# Substitutions in a minibinder against a GreA/GreB domain protein

The target is a transcription elongation factor GreA/GreB C-terminal domain-containing protein from Flavobacterium.

Target sequence: MNPIPTLTLNDYTILRDLIKNNTDARIAKEVNQLSSELNRAIIDKTDKPIAETIVQINSNVEVEDIKTGQKLKIKIVLPRESNVKEGKISVFAPLSVALIGFSKNDEVVWEMPAGVKNIKIVEVTN

Starting binder: SPELDMTLFQLGVLFSMAYFQIKEVLERHAESPEAQRIAREHERELDRLVEEAERGGDLRDIVRRFFELMEEFDREVREEERRIREGQ

Here is the predicted structure of the unmutated complex.
Amino acid sequence: MNPIPTLTLNDYTILRDLIKNNTDARIAKEVNQLSSELNRAIIDKTDKPIAETIVQINSNVEVEDIKTGQKLKIKIVLPRESNVKEGKISVFAPLSVALIGFSKNDEVVWEMPAGVKNIKIVEVTN
Amino acid sequence: SPELDMTLFQLGVLFSMAYFQIKEVLERHAESPEAQRIAREHERELDRLVEEAERGGDLRDIVRRFFELMEEFDREVREEERRIREGQ
């Protein structure tokens, strides 16, 4: 499905703490999906900043629907900071889970009730 | 207003985000009847907007009403959260 994500140690730690402290049963599926992605992720423990190129907490990300070429800008934020009008989406949201750990030009699959959507990451700003 | 010239892709993503945000409020405030009412009423309104979009309704009008709905949702949830905090 999606390629193997790469995370900084800092983001990995923050996301694991959020998962550990989450008691929200209604989003358990999404939390488990994020945990599954973290389990398979490559963790970059170096002091060098791949962080400048990967989607992470607080990234501004532009995505493109590969089929239509249509684009959207979003910001990945902590759960309490989410705001649809401002384009800020929770790290637990399915789209965030699909994007975290990937870079500009990566293509990822986002699963929707109506089917899968193939999207391309066209820009990441950290 | 150029922000109302939204594509179906953009609106579909925003609908998905809105449903997830409502879901988080329902769980976060499971013990607040007023928060439950706010979230469920806005979810019903969102359902209507999604149905109109699926039927090929006026996209600019749907986008405007969507953002109005979500702004009102955010305001009402914040007010209820303040009431809960102050009642403790």

Every structure and change in binding described here comes from computation, not from experiment.

## 1. F9W

Binder F9, in helix 1, lies against target V63, D65, Q70, K71 and K117. Does tryptophan suit this spot?

The substitution is predicted to boost binding greatly. W9 keeps D65, Q70 and K71, gives up V63, K117 and a backbone hydrogen bond to Q70, and reaches target L72. Its broader ring probably covers this strand surface better. This candidate becomes the template, the best design so far, on which the next is built and judged.

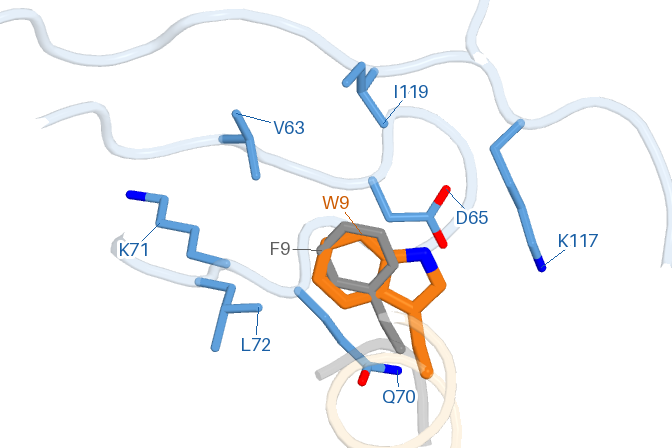
F9W near target D65, Q70, K71 and L72, with the old side chain gray, the new one orange and target residues blue. Only one of the repeated predictions is pictured each time, with dashes for its possible hydrogen bonds; a bond that most other predictions lack is treated as absent in the text.

## 2. A18G

Binder A18, in helix 1, only grazes target V84. What happens without its methyl group?

Binding is predicted to weaken sharply. G18 still grazes V84, but binder L14 loses its contact there, and Q21 lets go of target S82 and V84. Glycine's flexibility may unsettle the helix that positions them.

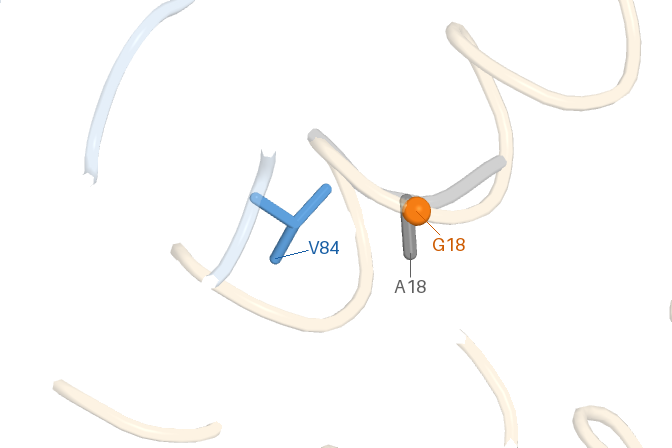
A18G beside target V84.

## 3. R28G

Binder R28, further along helix 1, sits near the like charge of target R80. How does glycine fare here?

The change is predicted to be harmless but no help, so the template stays. G28 has no steady target contact. Any relief from repulsion may be small, or offset by a looser helix.

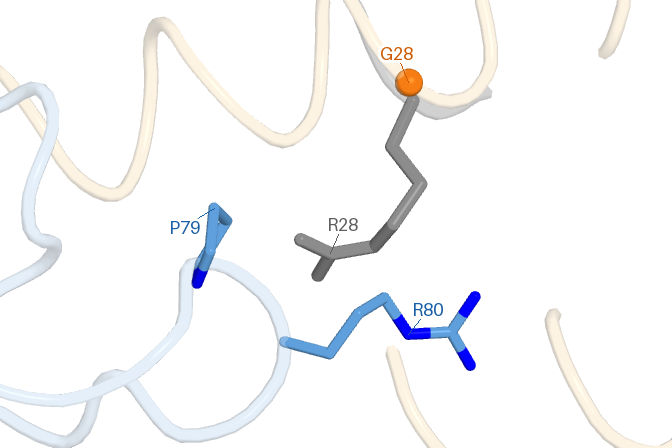
R28G near target P79 and R80.

## 4. R28Q and E71R

Binder R28 faces target R80, while E71, in helix 3, forms a salt bridge with target K85. What if they become glutamine and arginine?

By the model, this candidate is far less likely to bind. Neither new residue holds a target contact. Since R28 could be removed without cost, suspicion falls on E71R, which replaces the lysine's partner with a like charge, though it is not tested alone.

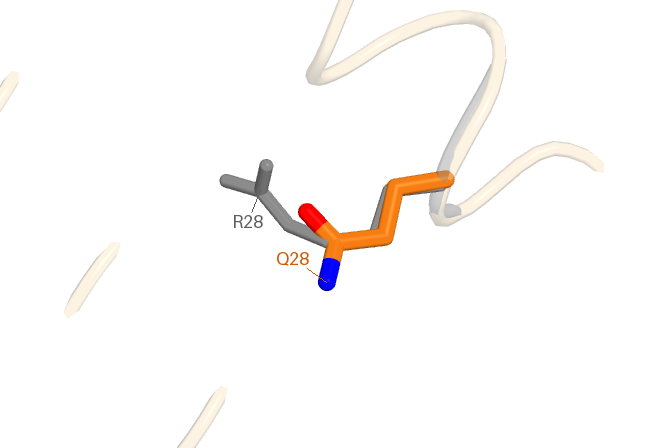
R28Q, with no target residue near enough to be drawn.

## 5. K23R and A30P

Binder K23, in helix 1, touches target I27 and pairs with E30, while the binder's loop residue A30 has no steady contact. What do arginine and proline bring?

Predicted binding holds level, and neither is kept. R23 retains the salt bridge and hydrogen-bonds to the backbone of target R26, and P30 brushes target D24. Either positive side chain seems able to serve target E30.

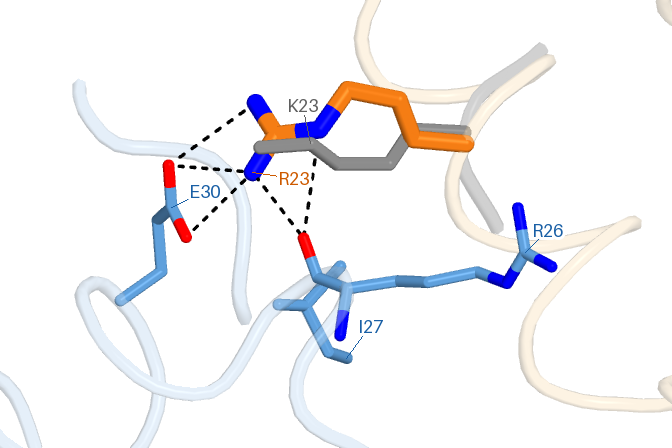
K23R near target R26, I27 and E30.

## 6. F66H

Binder F66, in helix 3, rests on target V84. Can histidine take its place?

This substitution is predicted to be very harmful. H66 makes no steady target contact, and the binder adopts a different pose. A smaller, polar ring is probably a poor partner for valine, and may also pack less well within the binder.

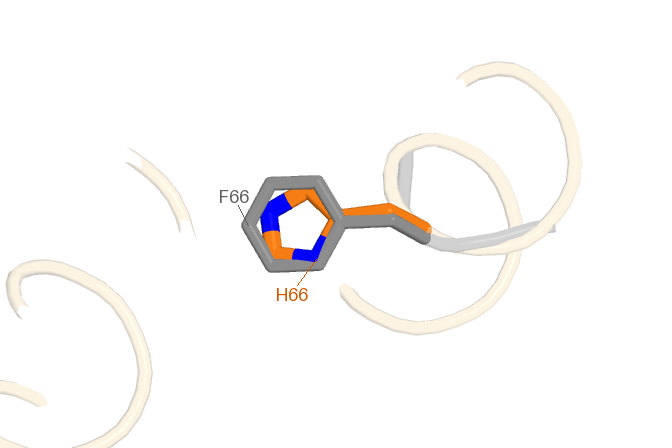
F66H, with no target residue close enough to appear.

## 7. M17F and E71G

Binder M17, in helix 1, nestles against target I74, G87 and I89, and E71 pairs with target K85. How do phenylalanine and glycine compare?

Together they are predicted to diminish binding severely, and the model cannot place the binder with confidence. A rigid ring may not fit where flexible methionine does, while glycine removes the salt bridge and could loosen helix 3. Either might be responsible.

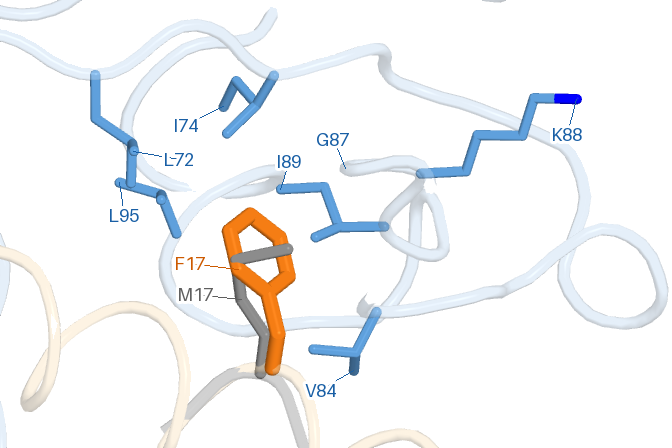
M17F among target I74, V84, G87 and I89.

## 8. Q21F

Binder Q21, in helix 1, touches target S82 and hydrogen-bonds to the backbone of V84. Is an aromatic ring a fair exchange?

The model makes binding much less likely. F21 lies against both residues but cannot form the hydrogen bond, and binder L14 loses V84. This exposed stretch of target backbone seems to prefer a slim, polar neighbor.

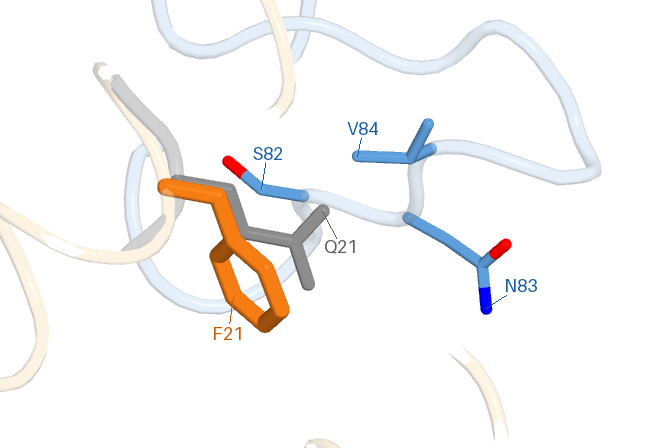
Q21F beside target S82, N83 and V84.

## 9. V13A and Q36V

Binder V13, in helix 1, contacts target L72 and W110, and Q36, in helix 2, skims target R26. What follows when both shrink?

The pair is predicted to be neutral and is left behind. A13 keeps only W110, and V36 has no steady contact. Binder Q10 also loses L72, but M17 picks it up, which may compensate.

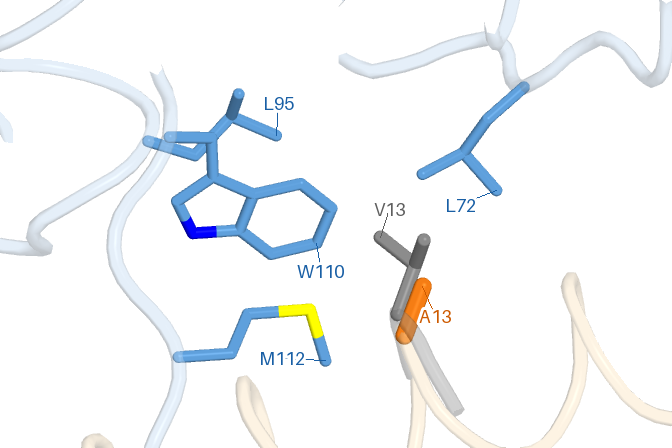
V13A near target L72 and W110.

## 10. E24Y and R78W

Binder E24, in helix 1, touches target P79 and hydrogen-bonds to S90, while R78, in helix 3, just reaches target N83. What do two aromatics do?

Predicted binding is essentially unchanged, so the template stands. Y24 trades the hydrogen bond for contact with target I27 and keeps P79, while W78 finds no steady partner. The added packing may balance the lost polar contact.

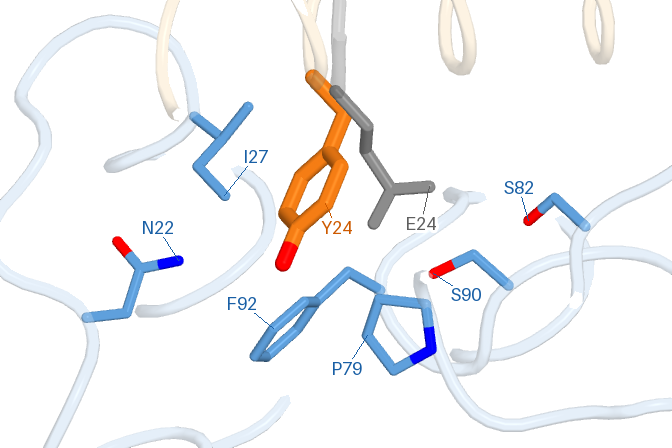
E24Y near target I27, P79 and S90.

## 11. P2Y and R85E

Neither binder P2, in the N-terminal loop, nor R85, in helix 3, has a steady target contact. Do tyrosine and glutamate make a difference?

They are predicted to strengthen binding, and both enter the template. Y2 lies across target L72, K73, K85 and G87, with hydrogen bonds to the backbones of K73 and K85. Binder E85 makes no steady contact, but nearby E81 gains a salt bridge with target R80. The tyrosine is the more visible explanation, though the charge reversal may contribute.

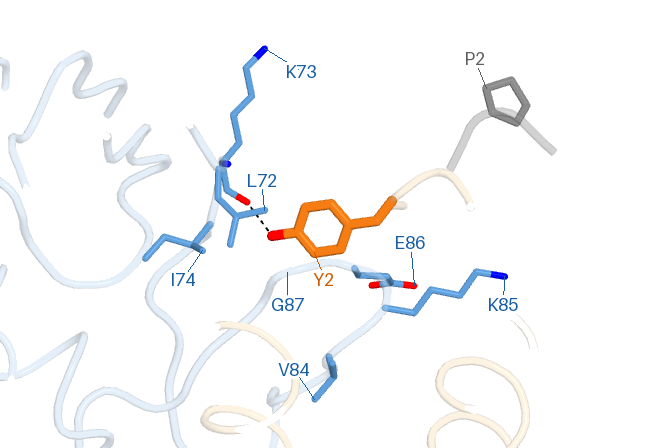
P2Y near target L72, K73, K85 and G87.

## 12. L26Q

Binder L26, in helix 1, leans on target R26 and makes a backbone hydrogen bond with it. Does this position need to be hydrophobic?

Apparently not: glutamine is predicted to be harmless, though it is not adopted. Q26 loses the hydrogen bond but still lies against the arginine, suggesting that a long polar side chain can do similar packing.

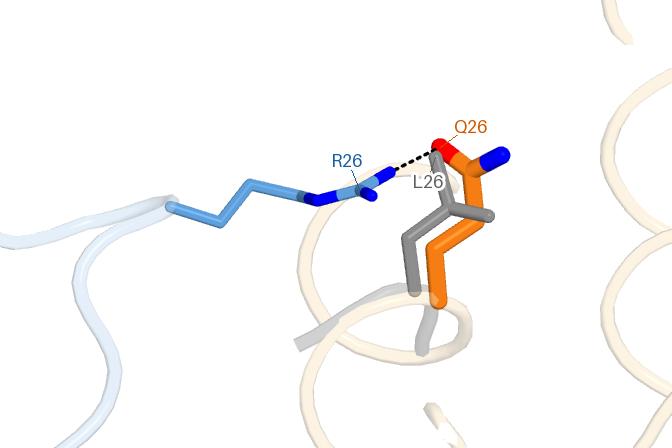
L26Q beside target R26.

## 13. F20I and L26N

Binder F20, in helix 1, is surrounded by target I27, E30, S90, F92, A93 and P94, and binder L26 adjoins target R26. What comes of isoleucine and asparagine?

A steep fall in binding is predicted, with no reliable placement of the binder. Position 26 has already tolerated an amide, so F20I is the likelier cause: isoleucine would fill the pocket less fully than a ring. The shorter asparagine cannot be ruled out.

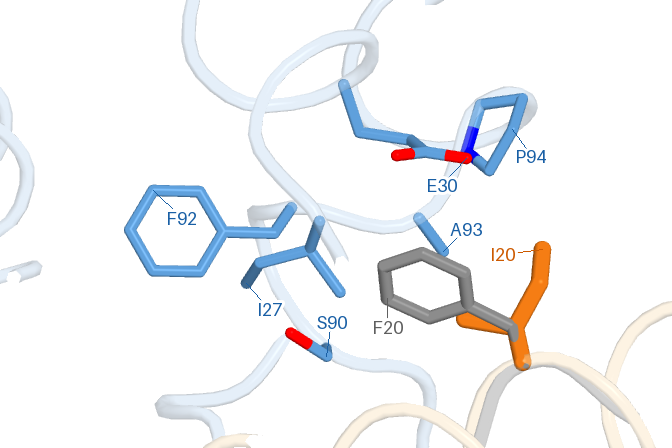
F20I among target I27, E30, F92, A93 and P94.

## 14. E27A and F67L

Binder E27, in helix 1, contacts target D24, R26 and I27, making backbone hydrogen bonds but bringing its charge close to that of D24. Binder F67, in helix 3, touches target K85. How do alanine and leucine perform?

The pair is predicted to be helpful, and both are carried forward. A27 still touches D24 and I27, L67 keeps K85, and binder Q21 gains hydrogen bonds to the backbones of target S82 and V84. Removing the repulsion plausibly lets helix 1 settle, although leucine may share the credit.

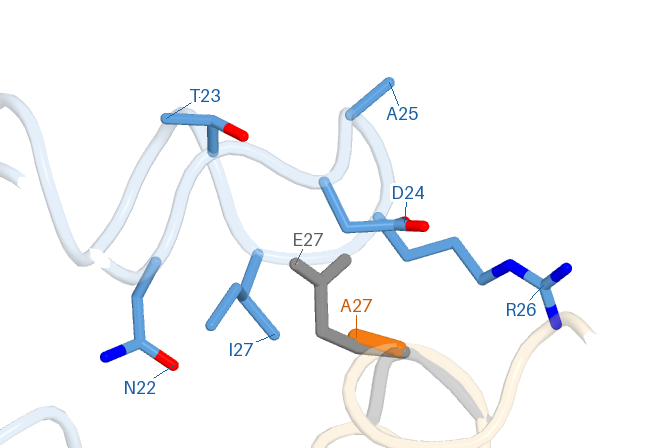
E27A near target D24, R26 and I27.

## 15. R28A

In this template, binder R28 presses against target R80, like charge to like. What does helix-friendly alanine do?

It leaves predicted binding about where it was and is not retained. A28 has no steady target contact. As with glycine, the result suggests that this arginine matters little on balance.

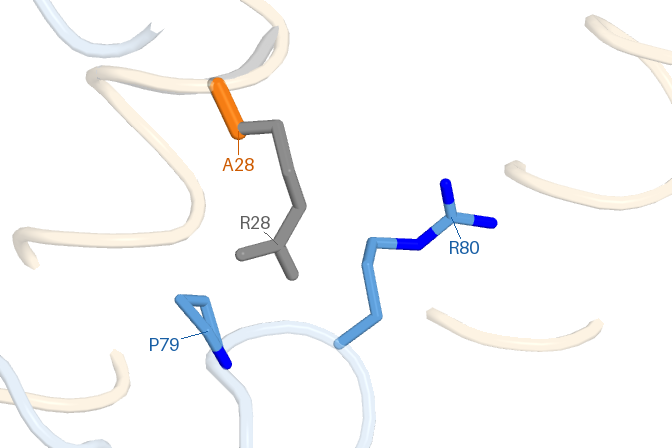
R28A near target P79 and R80.

## 16. E24R and A27E

Binder E24 contacts target P79 and S90, and A27 touches target D24 and I27. What if they become arginine and glutamate?

This candidate is far less likely to bind, by the model. The pose changes, and neither residue keeps a target contact. E27 may restore the repulsion with D24, but earlier templates accommodated it, so R24 is also suspect, perhaps because it brings positive charge toward target R80.

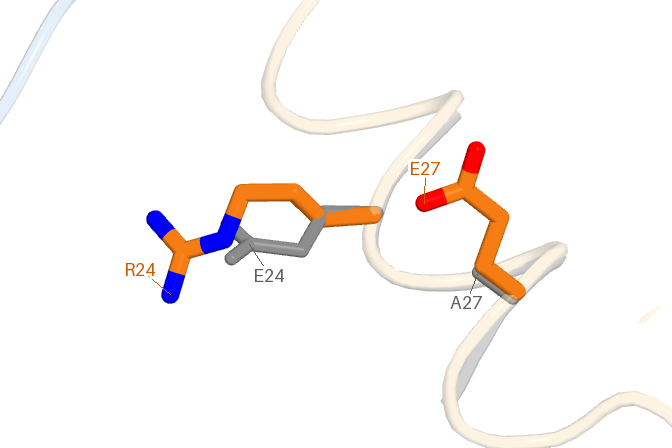
E24R and A27E, with no target residue close enough to be shown.

## What the predictions favor

The best design is candidate 14, carrying P2Y, F9W, E27A, F67L and R85E. It is predicted to bind far better than the start, with a confidently modelled interface.

Final binder: SYELDMTLWQLGVLFSMAYFQIKEVLARHAESPEAQRIAREHERELDRLVEEAERGGDLRDIVRRFLELMEEFDREVREEERRIEEGQ

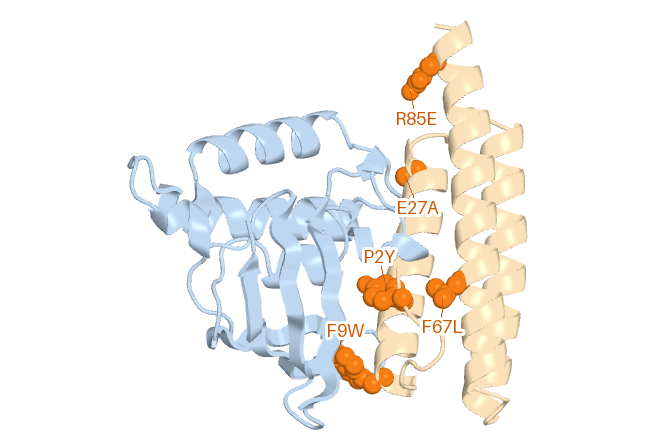
The final complex, with the target pale blue, the binder pale orange and side chains that differ from the start as orange spheres.

The predictions favor a binder whose first helix lays large hydrophobic side chains along the target: W9 by target Q70 to L72, M17 by I74 and I89, and F20 in the pocket around F92. Binder Y2 extends this surface, and F66 covers target V84. Only the choices at 9 and 66 among these are tested singly.

Around them, the model favors polar partners: Q21 for the target backbone at S82 and V84, a positive residue at 23 for target E30, and E71 for target K85. Small, uncharged A27 appears to suit target D24, while binder positions 13, 26 and 28 allow some variation.

The clearest things to avoid are glycine at binder position 18, phenylalanine at 21 and histidine at 66. Paired substitutions also caution against altering M17, shrinking F20, removing the negative charge at 71, or combining arginine at 24 with glutamate at 27.